The target is a bacterial tyrosine phenol-lyase.

Target sequence: MSVREMEAMAVGIEETLDFDNICQGPQFIAFMVDQLLKRGIPVVTPAGGLGCHLNAKAFLAHLPQNQYPSGALASALFIVSGIRGMERGTISEQRDENGVEPLANCELLRLAMPRRVYTMSQVLFAVDRIDWLYKNRQLIGGLEWEEEPEILRFFFGRLKPIGNWQEVLLAKFTEDFPDSK

Starting binder sequence: STPKDRMVEEEIMSYVRSLKQFNLSADDLDDARFVVHHLVKAQKKIPTRKKFREIAAIVINGELEKLPPEFRRLLLNKVLKVIFKHYKPPHD

In silico complex, binder last:
């Protein structure tokens, strides 16, 4: 879409709709969930007042939970889009007294849109990048601890990718989106 | 988590929701709840109130850095007040 087409669309939106109310309301969340569902991407349903949640366990079904699919998906999304998600899953659990890692009931990634992301084109950009990740999900590997503290590991620990899958993913992304440098 | 832990978490979050002046979004509330939940759960493993205060301050200010400093201060003070009210010094 050209800059002139985007500018004309923006003026039309302002004339017909309260753009700030649309950008701040659950309408964007519901729209995003609908767009992802149409593409067969695993999302949490129904959409609520909380943001859009990707089902990282289903998205990255090839990863065991002890390789932290929610964190792996968060890092993959950031690499291809710059969108920061909030991972929730086994990575956020603490080990018990015997060092055993409890598996989380869900592996989720909440999409943390910037507070001022209010345009439909930015939502569609996010959907496009998530769709590409889903089609290429076999390239997304797991995470392992570089530094795992005894308490509050999610807050004070450090993770790293297993092997070099992030470099492989970026190379494929660059091949598929050569103008997105 | 125990029923007592959930009651303590809800007491703190009820206070957070009452802070209308910050216009917290649903995502902001979820982020705050996540932090509160884990601090309540971890408090029994942290040996002193002094150490808990230090850790809670680091977690709140780091994880909620995009929220106003005044909010983070109020949250920390409430977390400390409620946790110290309901739990004896964790490792005295």
């Amino acid at each position: 879409m050209s800059v002139r087409e985007m500018e004309a669309m923006a003026v039309g939106i302002e004339e017909t709709l309260d753009f700030d109310n649309i950008c701040q309301g659950p309408q964007f969340i519901a729209f995003m969930v609908d767009q992802l569902l149409k593409r067969g991407i695993p999302v949490v349903t129904p959409a609520g007042g909380l943001g859009c949640h990707l089902n990282a366990k289903a998205f990255l079904a090839h990863l065991p939970q002890n390789q932290y699919p929610s964190g792996a998906l968060a890092s993959a999304l950031f690499i291809v889009s710059g969108i920061r998600g909030m991972e929730r899953g086994t990575i956020s659990e603490q080990r018990d007294e015997n060092g055993v890692e409890p598996l989380a009931n869900c592996e989720l990634l909440r999409l943390a849109m910037p507070r001022r992301v209010y345009t439909m084109s930015q939502v569609l950009f996010a959907v496009d990048r998530i769709d590409w990740l889903y089609k290429n999900r076999q390239l997304i590997g797991g995470l392992e601890w570089e530094e795992e503290p005894e308490i509050l590991r999610f807050f004070f620990g450090r993770l790293k990718p297993i092997g070099n899958w992030q470099e492989v993913l970026l190379a494929k992304f660059t091949e598929d989106f050569p103008d997105s440098k | 988590s125990t029923p007592k832990d959930r009651m303590v978490e809800e007491e703190i979050m009820s206070y957070v929701r009452s802070l209308k002046q910050f216009n917290l979004s649903a995502d902001d509330l979820d982020d705050a709840r996540f932090v509160v939940h884990h601090l309540v759960k971890a408090q029994k493993k942290i040996p002193t109130r002094k150490k808990f205060r230090e850790i809670a301050a680091i977690v709140i200010n780091g994880e909620l850095e995009k929220l106003p400093p005044e909010f983070r201060r109020l949250l920390l003070n409430k977390v400390l007040k409620v946790i110290f009210k309901h739990y004896k010094p964790p490792h005295d």

All structures and binding outcomes here are computed predictions, not experimental measurements.

## Candidate 1: D30N

In the starting design, our reference, binder Asp30 on helix 2 forms salt bridges with target Arg88 and Arg110. How does predicted binding shift, if at all, with D30N?

Prediction: It shifts downward. The variant has no reliable docked position. Asparagine keeps the size but drops the charge, which probably matters beside these arginines.

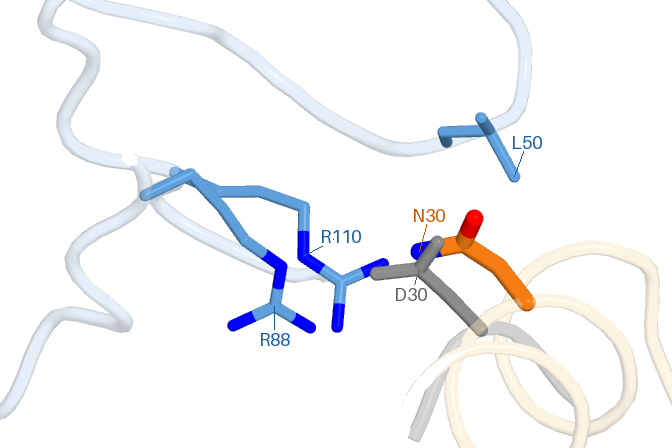
D30N near target Leu50, Arg88 and Arg110, with the old side chain gray, the new one orange and target residues blue. Only one of the repeated predictions is pictured each time, with dashes for its possible hydrogen bonds; only those that persist from model to model count as bonds in the text.

## Candidate 2: A26L

Binder Ala26, on helix 2, grazes the target loop at Gly49 and Leu50. Is A26L predicted to strengthen or weaken binding?

Prediction: Weaken it. The binder's placement becomes uncertain, perhaps because leucine needs more room than the loop allows.

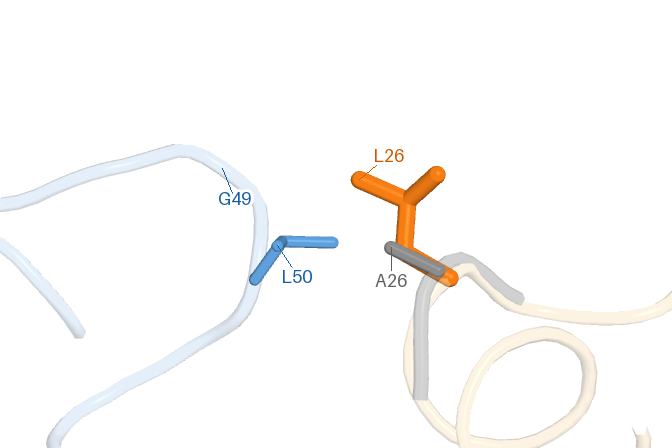
A26L beside target Gly49 and Leu50.

## Candidate 3: F34Y

Binder Phe34, on helix 2, nestles against target Arg88, Ser92, Phe154 and Phe155. Is the F34Y variant a stronger predicted binder than the reference?

Prediction: No, far weaker. No dependable pose emerges. The added hydroxyl may be hard to fit or hydrogen-bond in this snug spot.

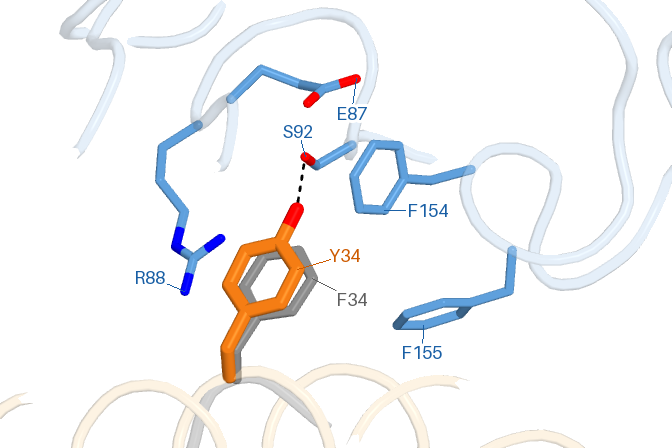
F34Y among target Arg88, Ser92, Phe154 and Phe155.

## Candidate 4: I55Q

Binder Ile55, on helix 3, rests against target Phe156. Does I55Q help or harm predicted binding?

Prediction: It harms. Gln55 still touches Phe156, while binder Asp27 trades packing on target Arg110 for Leu50. A polar amide is probably a poorer partner for the aromatic ring.

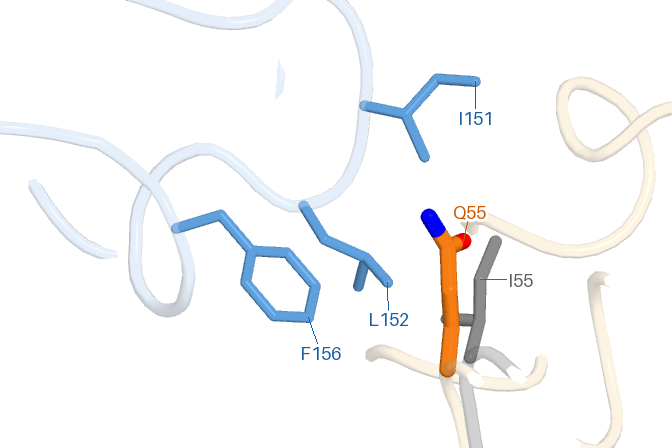
I55Q near target Ile151, Leu152 and Phe156.

## Candidate 5: V59L

Binder Val59, on helix 3, contacts target Phe155 and Phe156. Is V59L likely to hurt the interaction?

Prediction: Yes, it likely does. The complex cannot be modelled with confidence. Leucine is also hydrophobic, so its greater length is the likely problem.

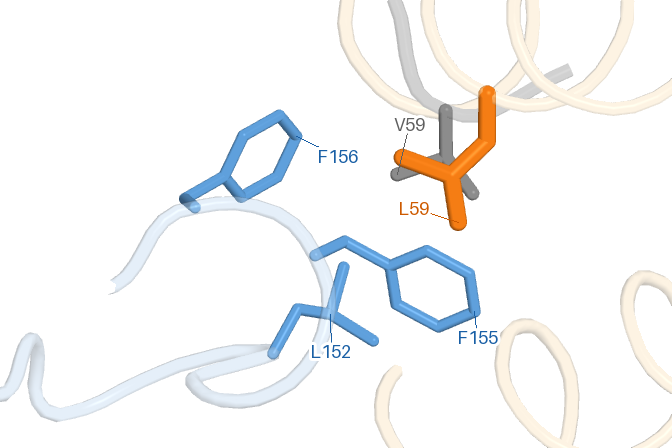
V59L beside target Phe155 and Phe156.

## Candidate 6: H38Q

Binder His38, on helix 2, leans on target Phe155. Which way, if any, does H38Q move predicted binding?

Prediction: Upward. Gln38 keeps that contact and adds a hydrogen bond to the backbone of target Ser92, which its flexible amide may reach more easily than a ring can. H38Q is carried into the new reference.

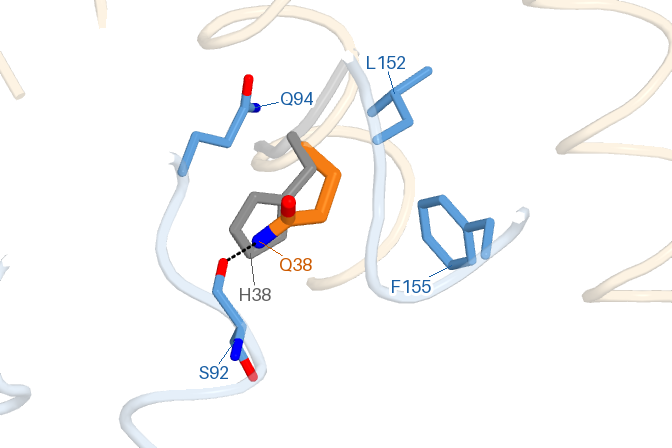
H38Q near target Ser92, Gln94 and Phe155.

## Candidate 7: K41E

Binder Lys41, on helix 2, makes a salt bridge with target Glu93. Should we expect K41E to strengthen or weaken binding?

Prediction: Neither; it stays about the same. Glu41 only brushes target Gln94, and binder Asp30 loses its bridge to target Arg88. The Lys41 pairing apparently contributes little. The reference keeps lysine.

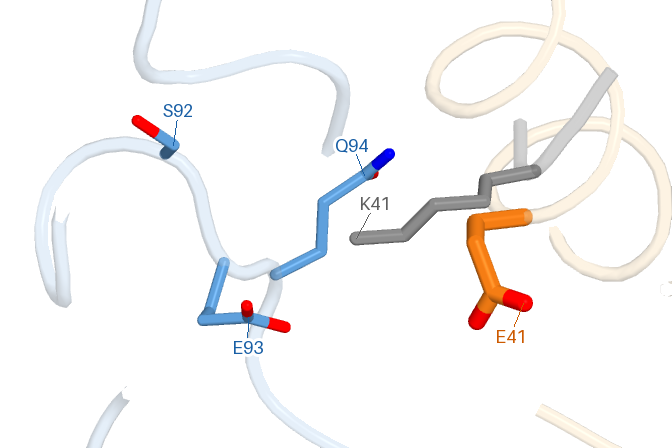
K41E near target Glu93 and Gln94.

## Candidate 8: F34Y

With Gln38 in place, binder Phe34 still meets target Arg88, Ser92, Phe154 and Phe155. Is F34Y predicted to bind more strongly than this reference?

Prediction: No, far more weakly. Docking is again unresolved, suggesting that Gln38 does nothing to accommodate the hydroxyl.

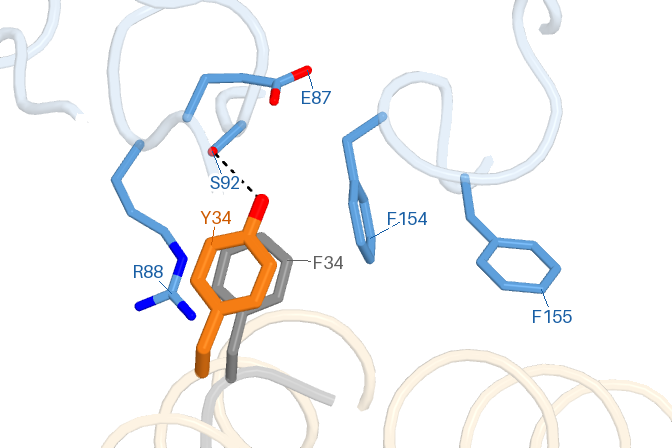
F34Y surrounded by target Arg88, Ser92, Phe154 and Phe155.

## Candidate 9: F34L

The same binder phenylalanine can give way to a smaller, nonaromatic side chain. Does F34L help or harm predicted binding?

Prediction: It harms greatly. Leu34 reaches target Arg88 and Phe154 but misses Ser92 and Phe155, while binder Asp30 picks up target Leu50. Taken with tyrosine, this suggests a site closely fitted to a plain phenyl ring.

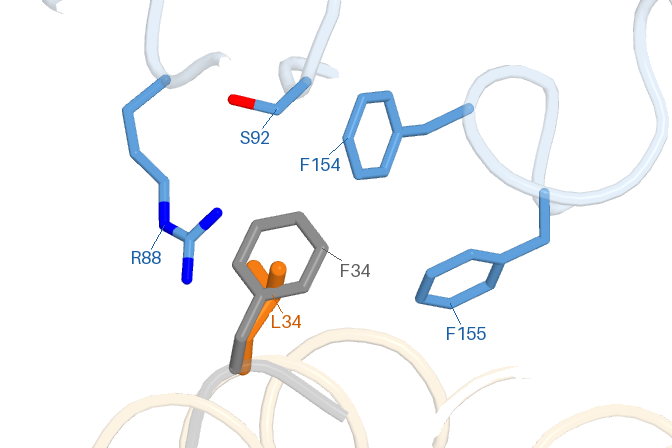
F34L among target Arg88, Ser92, Phe154 and Phe155.

## Candidate 10: V59R

Binder Val59 lies against the rings of target Phe155 and Phe156. Is V59R expected to hurt the interaction?

Prediction: Yes, badly. No trustworthy pose is found. Like leucine, arginine is probably too long, and it also brings charge into a hydrophobic patch.

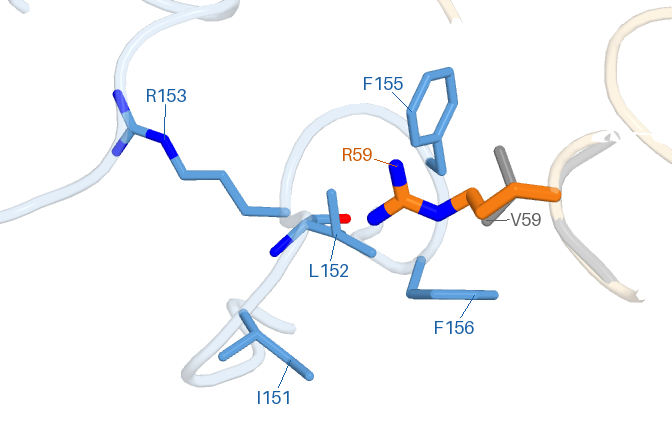
V59R, laid onto the earlier design's pose, near target Phe155 and Phe156.

## Candidate 11: D27E

In the current reference, binder Asp27 on helix 2 both touches and forms a salt bridge with target Arg110. How does D27E shift predicted binding?

Prediction: It hardly shifts. Glu27 stays against Arg110 without the bridge, and binder Asp30 gains contact with target Leu50. Neighboring acids may make this bridge dispensable. The reference is unchanged.

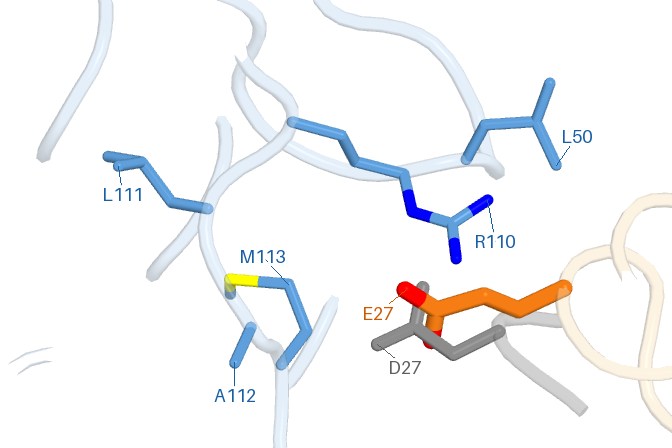
D27E near target Leu50 and Arg110.

## Candidate 12: A26L

Binder Ala26 now makes only glancing contact with target Gly49. Is A26L predicted to strengthen or weaken binding alongside Gln38?

Prediction: Weaken it sharply. The binder again lacks a well-defined position, consistent with crowding against the target loop.

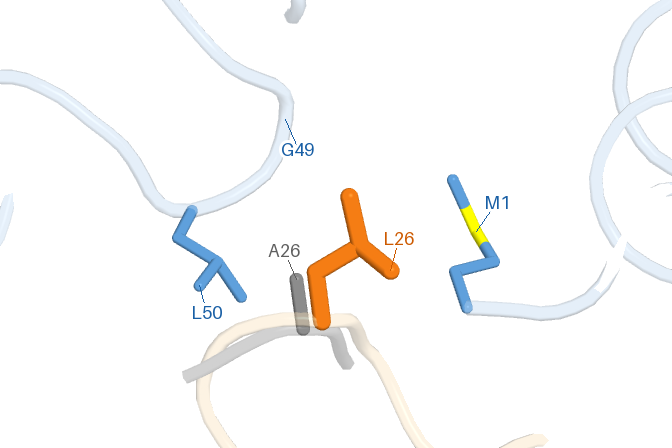
A26L next to target Gly49 and Leu50.

## Candidate 13: E63Q

Binder Glu63, on helix 3, sits against target Phe155. Is the E63Q variant a stronger predicted binder than the reference?

Prediction: No, about equivalent. Gln63 makes the same contact, so the charge seems unimportant. The mutation is not kept.

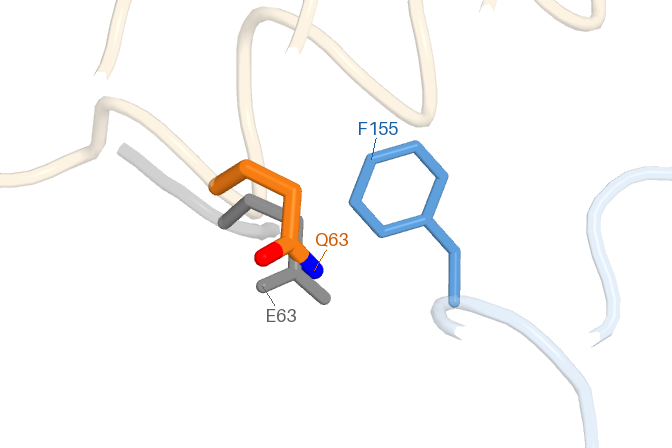
E63Q beside target Phe155.

## Candidate 14: E63Y

Binder Glu63, still touching target Phe155, can instead become aromatic. Does E63Y help or harm predicted binding?

Prediction: It helps. Tyr63 lies against target Phe154 as well as Phe155 and hydrogen-bonds to Arg88. Since merely removing the charge changed little, the ring and hydroxyl probably supply the gain. The reference becomes H38Q/E63Y.

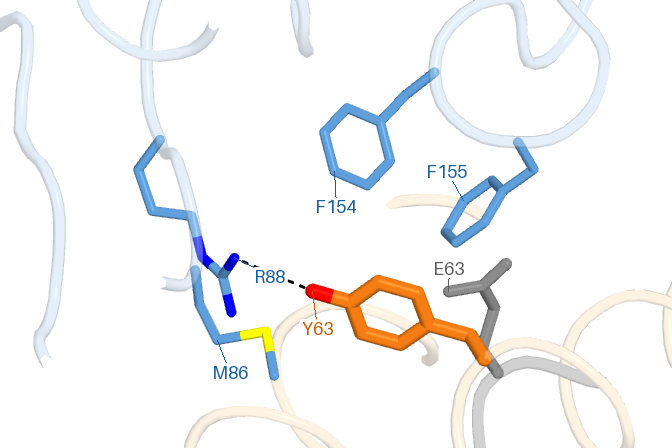
E63Y among target Met86, Arg88, Phe154 and Phe155.

## Candidate 15: A42P

Binder Ala42, on helix 2, touches target Leu152. Is A42P likely to hurt the interaction?

Prediction: Yes, severely. Pro42 leaves Leu152 and just skims target Gln94. Binder Asp27, Val35 and Ile46 also lose packing on target Arg110, Phe155 and Ile151, respectively. Proline cannot donate a backbone hydrogen bond and probably distorts the helix.

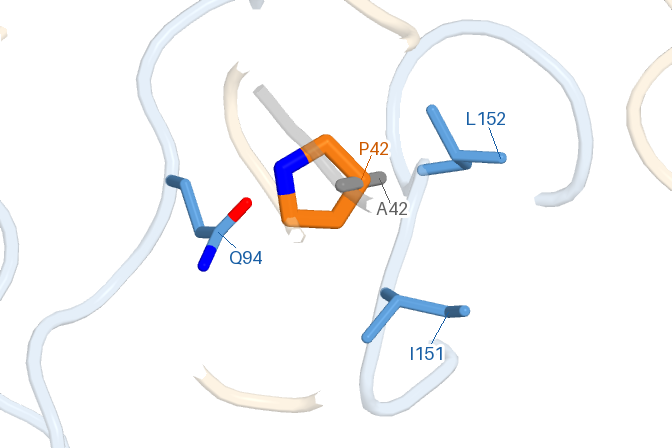
A42P near target Gln94, Ile151 and Leu152.

## Candidate 16: K66Y

Binder Lys66, in a loop, has no lasting contact with the target. How does predicted binding shift, if at all, with K66Y?

Prediction: It shifts upward. Tyr66 settles against target Pro114 and Arg115. Binder Phe22 gains a backbone hydrogen bond to Arg115, and binder Asp27 contacts target Leu50 and hydrogen-bonds to the Gly51 backbone. Binder Asp30 loses its bridge to target Arg110, and binder Val35 its contact with target Phe155. The ring probably extends the interface where a positive lysine was poorly matched to arginine. K66Y joins the reference.

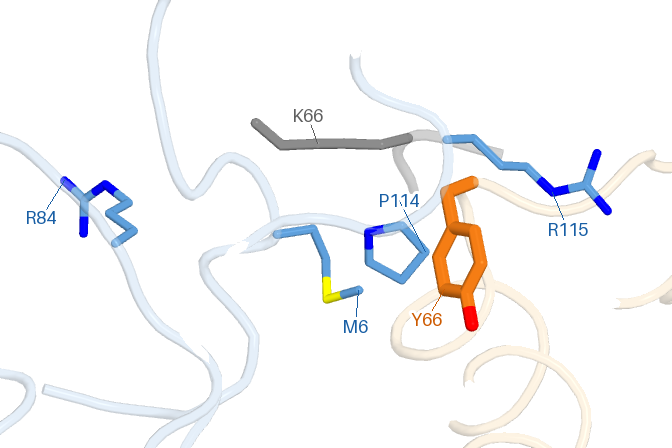
K66Y near target Pro114 and Arg115.

## What the predictions favor

The best design is H38Q/E63Y/K66Y, with a confidently modelled interface and far better predicted binding than the start.

Final binder sequence: STPKDRMVEEEIMSYVRSLKQFNLSADDLDDARFVVHQLVKAQKKIPTRKKFREIAAIVINGYLEYLPPEFRRLLLNKVLKVIFKHYKPPHD

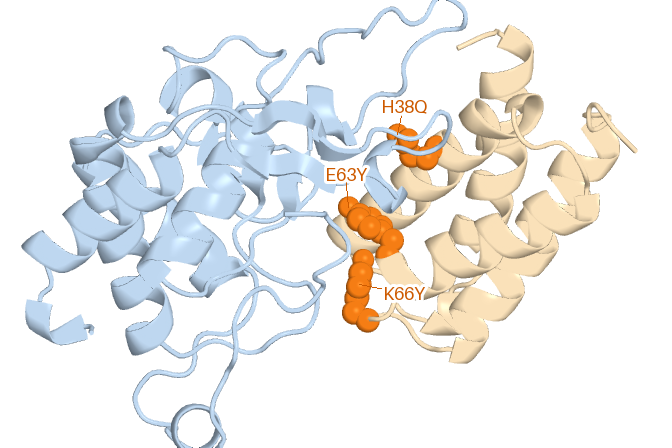
The final complex, with the target pale blue, the binder pale orange and the mutated side chains as orange spheres.

Around target Phe154, Phe155 and Phe156, the predictions favor closely fitted hydrophobic side chains: binder Phe34, Ile55 and compact Val59. Binder Ile58 adds to this patch, while Ala42, Lys45 and Ile46 cover target Leu152 and Ile151.

Target Arg88, Arg110 and Arg115 pair with binder aspartates 27, 28, 30 and 31. Keeping the charge at 30 is favored, though 28 and 31 are untested. Around this core, the predictions favor binder Gln38 for hydrogen bonds to target Ser92 and Gln94, Tyr63 for aromatic packing and a hydrogen bond to Arg88, and Tyr66 for covering Pro114 and Arg115.

In the binder, they disfavor bulk at 26, tyrosine or leucine at 34, proline at 42, a polar amide at 55 and longer side chains at 59. Reversing the charge at 41 or lengthening the acid at 27 makes little predicted difference.